Interviewer: The surface this nanobody covers is a largely helical patch on a hydrogenase maturation protease from Pseudomonadota, where hydrophobic side chains lie beside charged ones.

The target sequence is: MSIDKEATLILGVGNTLLTDEGAGIHALNHLESLYPDTPHLTFLDGGTLSFTLAAYIEECNNLIVFDAAELHQPAGSVSAFVGEEMDEFLGRARRSAHEVALLDLIDIARLTGHMPEHRALIGIQPETIEWGMEPSDVVRAGIDKARDEAVTLIEQWHPSGEERVATVA

The starting nanobody is: QWQLVESGGGLVQAGGSLRLSCTASGFSVEDSSVGWYRQTAGNEREWVAFILSSGLIRYADSVKGRFTISRDNAKNTVYLQMNSLKPEDTAVYYCATLTGDDYDNLSWGQGTPVTVSS

A model of the two together, with the target as the first chain:
């Protein structure tokens, strides 16, 4: 199957009912607001990750995942794990049900031969995970940083904007 | 060090059954994602079925309901039970696993040919 080289999936993961655990979905929503009517970008809330998301991953050339993740850094810190770094990050000891499900989805794409050419996970270090629909103030700033990291990757990977840069790996 | 060896292929009439085996050495199938693939002449290898390290199982649409993947951890072996075989199932069958240090590559066995006669 031929995949459109600009086809990009933006996936937010987490639970917005649990304060900072929703940071990935908040980052997704913040990024989406910058790209109205942009057909090559698909914005998907991956809340309850299921095997049906595998088709979305298999059908894109570029993948960006936002997730609240343990980075062993101060709360609100943001790290981008690009290409092989993403694979290594997801391959570490599993820590949550949605991280296990995400690893399964990535493994499915690899086993079926439809791994996106470009991929990244943008992790946001949480401060608190408790009942609440709003992220903490420090994580809210991290959400904006994560959005900006995604804008950079989108521009680097989009063939019509600039010459394609060397793959970061 | 590590190795995958496929066996169980052969000639069978349409409607028949075969069980393929993929025996691993040097690593544990219980902790690994293992898949079955097939290749016909002039075509790329295609996935048929896999079992992930988490235990999740998937089948290609062309084999759902006819093929069953399973594993026997005591024998360090993954099986593909192929029932109701069709001439279109004729191929060389390979098992493969994801390597622990290289997420971009599959590690392959030598393959076992299956011929389904009409």
């Amino acid at each position: 199957m031929s995949i459109d080289k600009e086809a990009t999936l933006i996936l937010g993961v987490g639970n917005t009912l649990l304060t900072d655990e929703g940071a990935g979905i908040h980052a997704l929503n913040h990024l989406e607001s910058l790209y109205p009517d942009t057909p090559h970008l698909t914005f998907l809330d991956g809340g309850t990750l299921s095997f049906t998301l595998a088709a979305y991953i298999e059908e894109c050339n570029n993948l960006i995942v936002f997730d609240a993740a343990e980075l062993h850094q101060p709360a609100g810190s943001v790290s981008a794990f690009v290409g092989e770094e993403m694979d290594e990050f997801l391959g570490r000891a599993r820590r949550s049900a949605h991280e296990v499900a995400l690893l399964d989805l990535i493994d499915i794409a690899r086993l079926t031969g439809h791994m996106p050419e470009h991929r990244a996970l943008i992790g946001i270090q949480p401060e608190t995970i408790e009942w609440g629909m709003e992220p903490s103030d420090v994580v809210r700033a991290g959400i904006d940083k994560a959005r900006d990291e995604a804008v950079t990757l989108i521009e680097q990977w989009h063939p019509s904007g600039e010459e394609r840069v060397a793959t970061v790996a | 060090q590590w190795q995958l060896v496929e066996s169980g292929g052969g000639l069978v009439q349409a409607g028949g059954s075969l069980r393929l085996s993929c025996t691993a050495s040097g690593f544990s199938v219980e902790d690994s994602s293992v898949g079955w693939y097939r290749q016909t002449a002039g075509n790329e290898r295609e996935w048929v079925a896999f079992i992930l390290s988490s235990g999740l199982i998937r089948y290609a649409d062309s084999v759902k309901g006819r093929f069953t993947i399973s594993r026997d951890n005591a024998k360090n072996t993954v099986y593909l039970q192929m029932n109701s075989l069709k001439p279109e199932d004729t191929a060389v069958y390979y098992c493969a696993t994801l390597t622990g240090d290289d997420y971009d590559n599959l590690s392959w066995g030598q393959g076992t040919p299956v011929t389904v006669s009409s």

How do they meet?

Designer: The binder's framework residues Y37 and W47, with F50 in CDR2, cover target I108, L111 and T112, while CDR3 reaches target R110 and R119. Numbering is sequential along each chain, with no antibody scheme. All structures and outcomes here are computed predictions, plausible but untested by experiment.

Interviewer: The first round is L98Y in CDR3, where leucine rests against target D107, R110 and L111. What happens?

Designer: The prediction is essentially level, so the start remains the incumbent, our best design so far. Tyrosine packs only against target R110, suggesting that the ring fits here without adding anything.

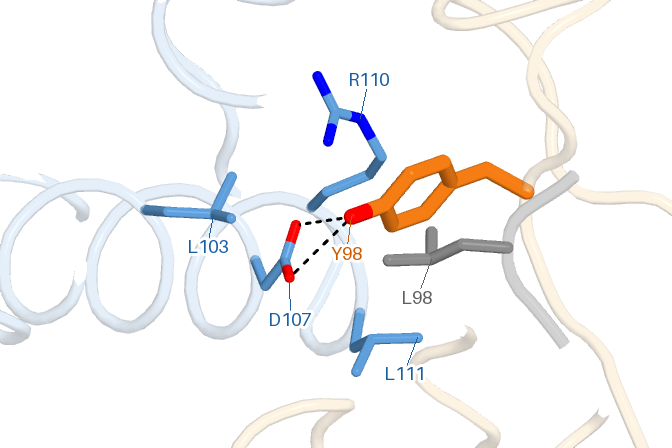
L98Y beside target D107, R110 and L111, with the old side chain gray, the new one orange and target residues blue. In every panel, a dashed line is a polar contact in that particular model; the text goes by what most predictions agree on, which may be fewer bonds.

Interviewer: Binder Y103, also in CDR3, lies against target D87 and R110, and its backbone hydrogen-bonds to that arginine. What about Y103W?

Designer: It comes out far behind in the prediction. No reliable binding arrangement emerges, perhaps because the larger indole cannot fit where tyrosine sits.

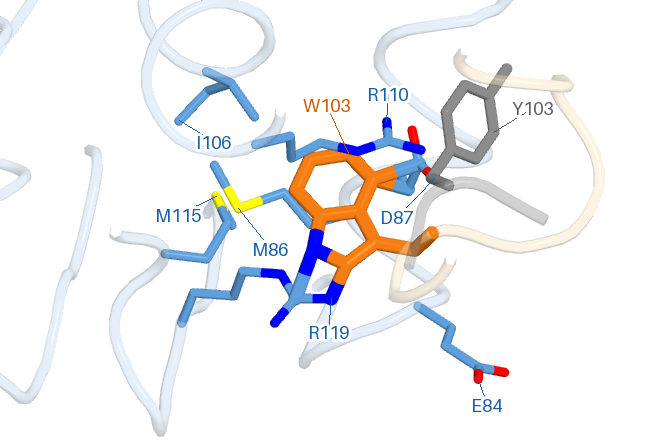
Y103W with target E84, D87, R110 and R119.

Interviewer: Next door, binder D104 forms salt bridges with target R110 and R119, but sits near the like-charged target D87. How does D104Y fare?

Designer: It is predicted to impair binding, and the nanobody's placement becomes uncertain. Losing the attraction to the arginines probably costs more than relieving the repulsion saves.

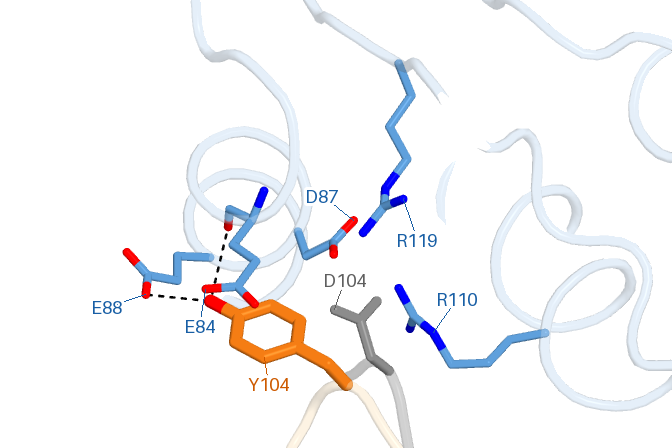
Binder D104Y with target D87, R110 and R119.

Interviewer: In CDR2, S54 hydrogen-bonds to the target's own D104. What does S54K do?

Designer: The modelled interaction gets much weaker, with no dependable pose. Lysine could in principle pair with aspartate, but it may be too long for the space serine occupies.

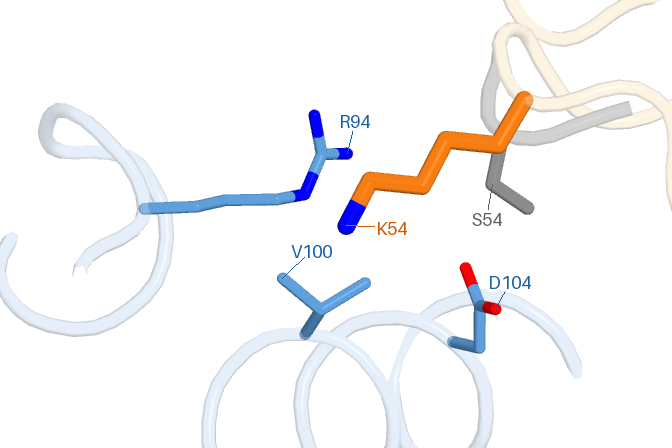
S54K laid onto the earlier design's pose, with target R94, V100 and D104.

Interviewer: R58 in CDR2 only grazes target F51, A54, E58 and I108. And R58Y?

Designer: That mutation comes out behind in the prediction, without a trustworthy pose. Arginine's charge may suit the nearby target E58, though such light contacts leave the cause unclear.

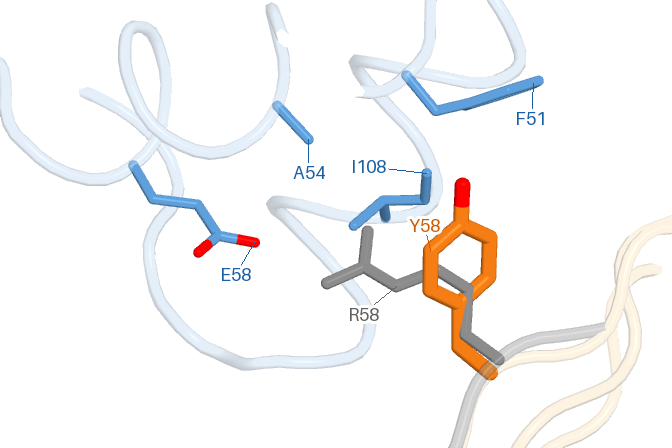
R58Y with target F51, A54, E58 and I108.

Interviewer: Back at binder S54 and its hydrogen bond to target D104, what happens with S54E?

Designer: It is predicted to diminish binding sharply, and the complex is no longer well defined. Glutamate could repel the aspartate, but since lysine also fares badly, size is the likelier shared problem.

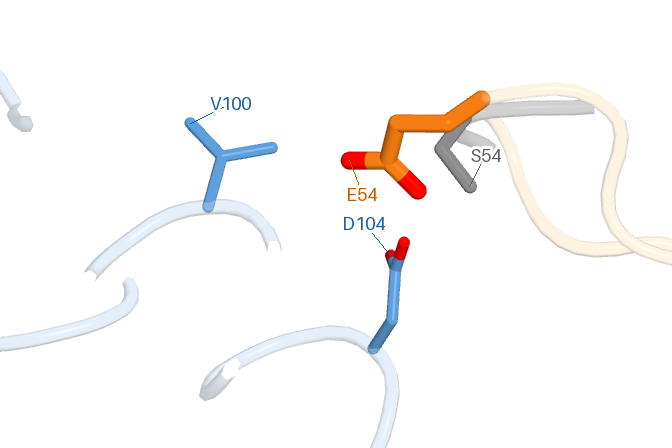
S54E with target V100 and D104.

Interviewer: D102 in CDR3 has no lasting contact with the target. Does D102N matter?

Designer: Predicted binding hardly moves, and the incumbent stays. Asparagine just brushes target E84, so the charge at this position seems unimportant.

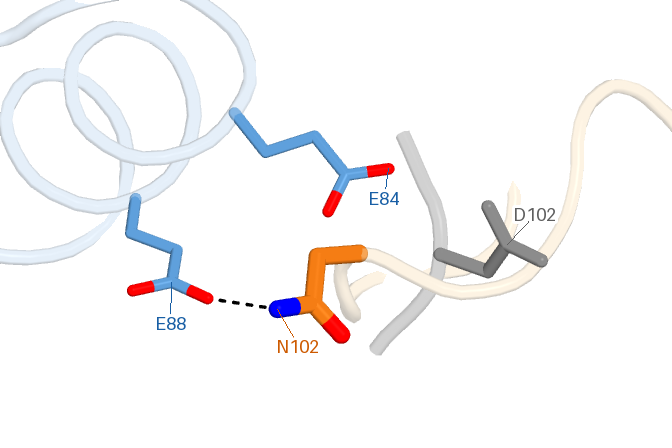
D102N with target E84 and E88.

Interviewer: Its neighbour D101 lightly touches target E84. What about D101V?

Designer: The two designs are about even in the prediction. Valine makes no persistent contact, so its hydrophobic side chain presumably finds nothing to cover. We still have the starting design.

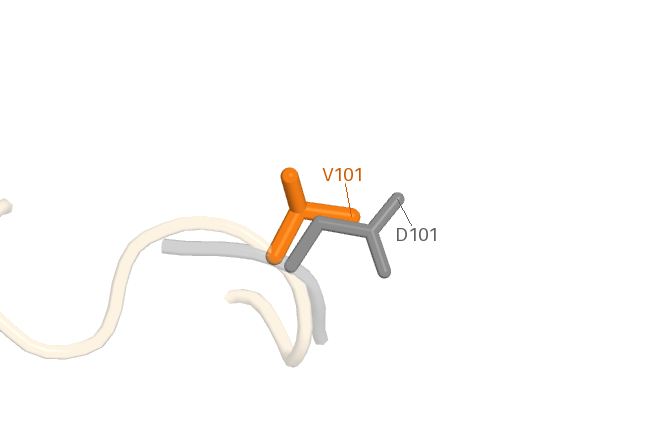
D101V, with no target residue near enough to draw.

Interviewer: L56 in CDR2 packs against target I108. How does L56Y do?

Designer: It comes out far ahead in the prediction and becomes the incumbent. Tyrosine keeps the contact with target I108 and also reaches target F51, while binder R58 gains a salt bridge to target E58. The broad aromatic ring probably spans this hydrophobic surface better than leucine can.

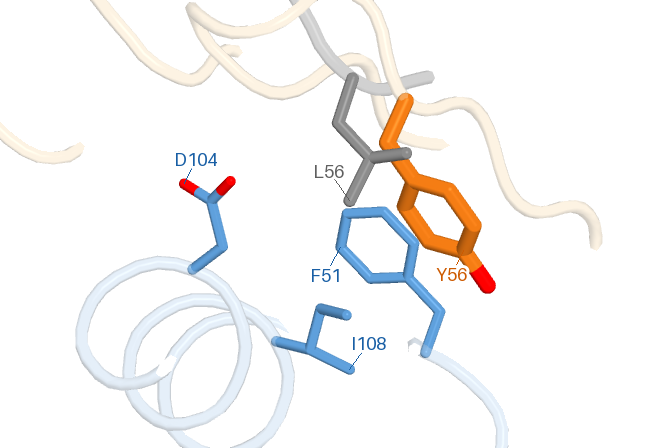
L56Y with target F51, D104 and I108.

Interviewer: With Y56 carried forward, what about V34I, at a CDR1 position that makes no steady target contact?

Designer: The modelled interaction is about as strong as before, so valine stays. Isoleucine does not engage the target either, which probably explains why its extra carbon matters so little.

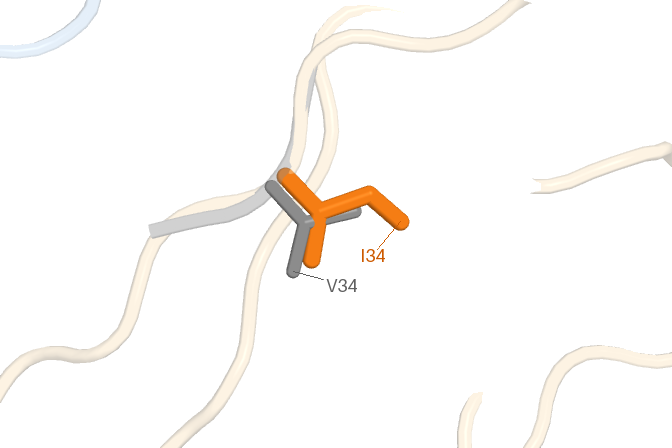
V34I, with no target residue close enough to show.

Interviewer: G100 in CDR3 also lacks a steady contact. What does G100E do?

Designer: It is predicted to improve binding, and E100 joins Y56 in the incumbent. The glutamate has no stable target contact itself, but the loop's contacts change. A backbone hydrogen bond to target R110 passes from binder Y103 to T99, and binder D104 no longer sits close to target D87. The benefit may be indirect, with the loss of a flexible glycine altering the loop's shape.

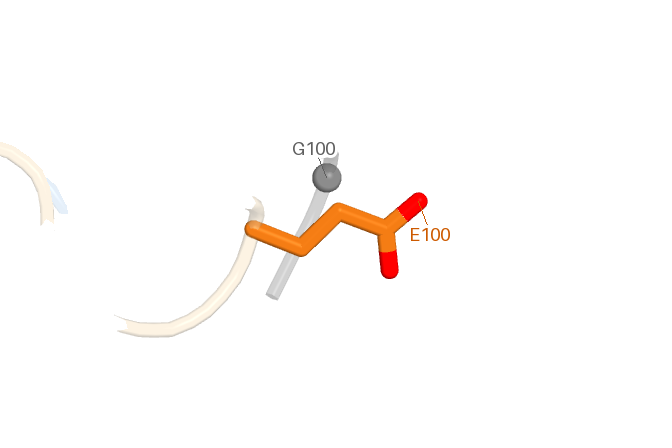
G100E, with no target residue within drawing range.

Interviewer: S53 in CDR2 has no regular partner on the target. And S53A?

Designer: There is no appreciable change in the prediction, and serine is retained. Alanine finds no partner either, suggesting the hydroxyl contributes little.

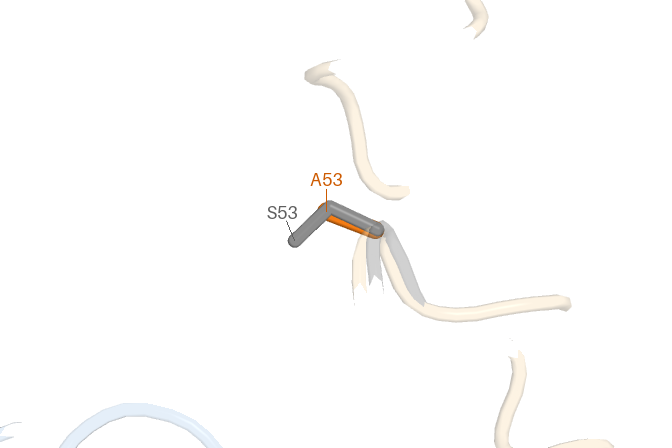
S53A, with no target residue near enough to appear.

Interviewer: Binder L106, in CDR3, skims target R110 and L111. How does L106D fare?

Designer: The modelled interaction gets far weaker. Aspartate makes no steady contact, and binder D104 loses its salt bridge to target R119, although binder S54 regains a hydrogen bond to target D104. Leucine may help position CDR3 in a way that a short, charged side chain cannot.

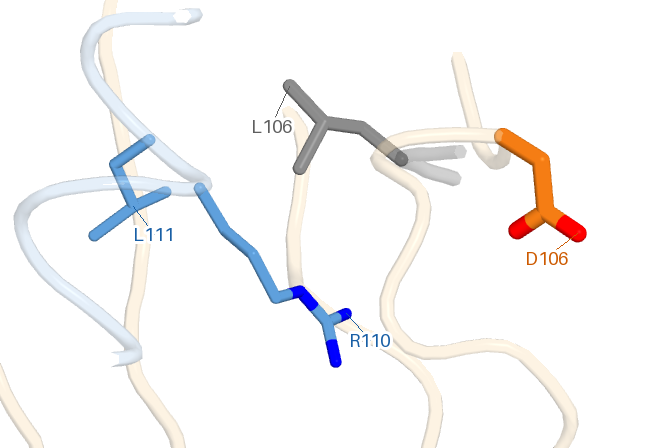
L106D with target R110 and L111.

Interviewer: In the current incumbent, binder S54 only brushes target F51 and D104. What happens with S54G?

Designer: It roughly ties in the prediction, so serine stays. Glycine has no lasting contact, while binder L52 picks up packing against target F51. Set beside lysine and glutamate, this suggests that smallness matters more here than the hydroxyl.

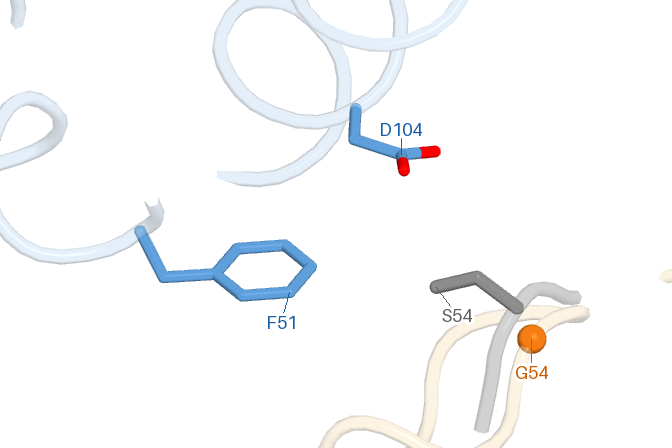
S54G with target F51 and D104.

Interviewer: Returning to binder L106 and its light touch on target R110 and L111, what about L106Y?

Designer: It is predicted to impair binding severely. Tyrosine hydrogen-bonds to the backbone of target R110, but the salt bridge from binder D104 to target R119 disappears again. Since a small acid and a large ring share that loss, leucine's shape and hydrophobicity probably support the loop.

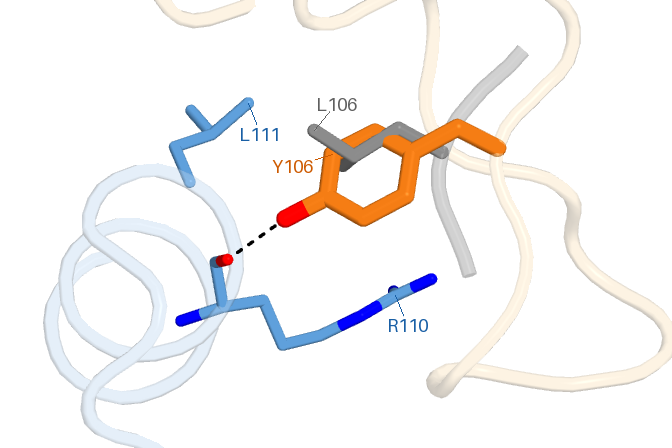
L106Y with target R110 and L111.

Interviewer: G35 in CDR1 is in faint contact with target L111. What does G35L do?

Designer: It falls far behind in the prediction, and the nanobody has no convincing placement. Glycine probably leaves room for target L111 that a leucine side chain would fill.

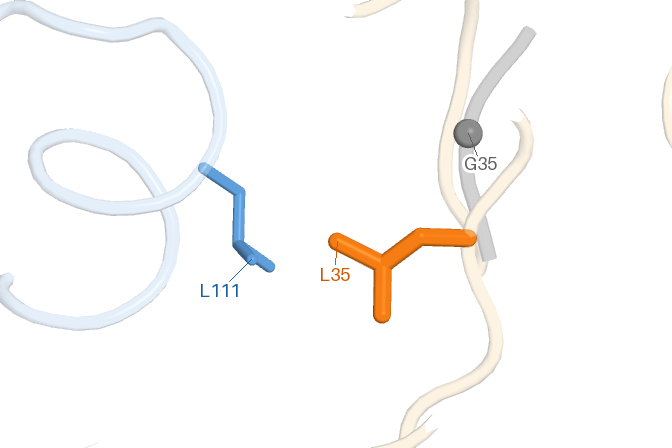
G35L with target L111.

Interviewer: Binder L98 still rests against target D107, R110 and L111. How does L98Y fare in this round, with Y56 and E100 present?

Designer: This time it is predicted to boost binding, and it becomes the incumbent. Tyrosine hydrogen-bonds to target D107 and packs against both that residue and target R110. Binder S33 also gains a hydrogen bond and packing with target D107, and binder L52 now leans on it too.

In exchange, binder R58 loses its salt bridge to target E58, and target R110 loses its hydrogen bond with the binder's T99 backbone and its packing with binder Y103. The contacts around target D107 apparently outweigh those losses. Because the same mutation is neutral in the starting design, Y56, E100 or both may set up the new arrangement.

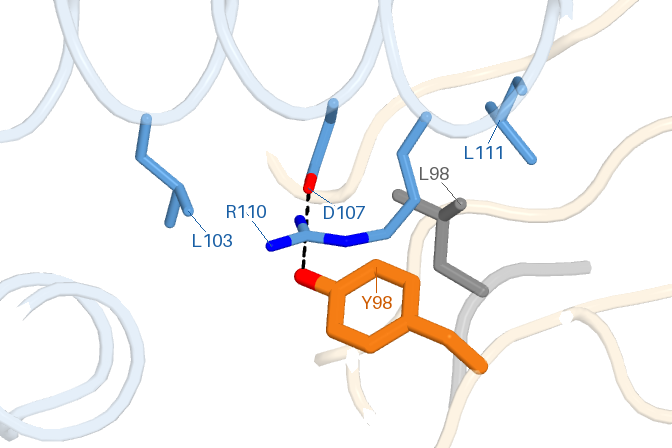
L98Y with target L103, D107, R110 and L111.

Interviewer: In this incumbent, binder S54 hydrogen-bonds to target D104. What does S54K do now?

Designer: The modelled interaction again gets much weaker, and no credible pose emerges. Lysine seems too large in either background, so serine remains.

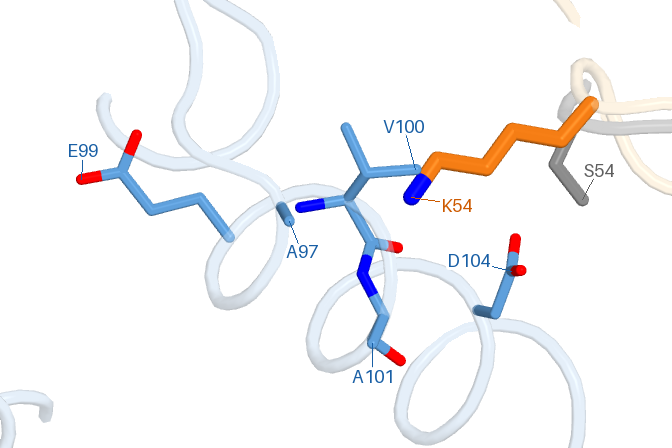
S54K laid onto the earlier design's pose, with target E99, V100 and D104.

Interviewer: Which design is best overall?

Designer: The one carrying L56Y, G100E and L98Y. It comes out far ahead of the start in the prediction, with a confidently modelled interface.

Its sequence is: QWQLVESGGGLVQAGGSLRLSCTASGFSVEDSSVGWYRQTAGNEREWVAFILSSGYIRYADSVKGRFTISRDNAKNTVYLQMNSLKPEDTAVYYCATYTEDDYDNLSWGQGTPVTVSS

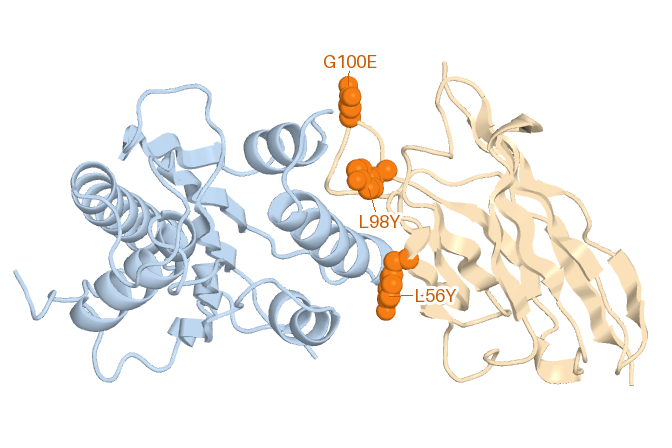
The whole final complex, with the target pale blue, the binder pale orange and the side chains of L56Y, L98Y and G100E as orange spheres.

Interviewer: So what does this target want from a binder?

Designer: The predictions favor aromatic and hydrophobic cover over target F51, I108, L111 and T112. Binder W47, F50, L52 and Y56 supply it, while Y37 hydrogen-bonds to the backbone of target L111. Of these positions only 56 is varied, and there tyrosine is strongly preferred to leucine.

The target's charged residues call for well-placed polar partners: binder Y98 and S33 for target D107, binder Y103 along target E84, D87 and E88, and an aspartate at binder 104 for target R119. Glutamate at binder 100 and leucine at 106 are favored too, probably for their influence on CDR3.

The predictions argue for keeping glycine at binder 35, a small residue at 54 and arginine at 58. They disfavor long charged side chains at 54, tryptophan at 103, tyrosine at 104, and either aspartate or tyrosine at 106, even when the replacement brings a new hydrogen bond.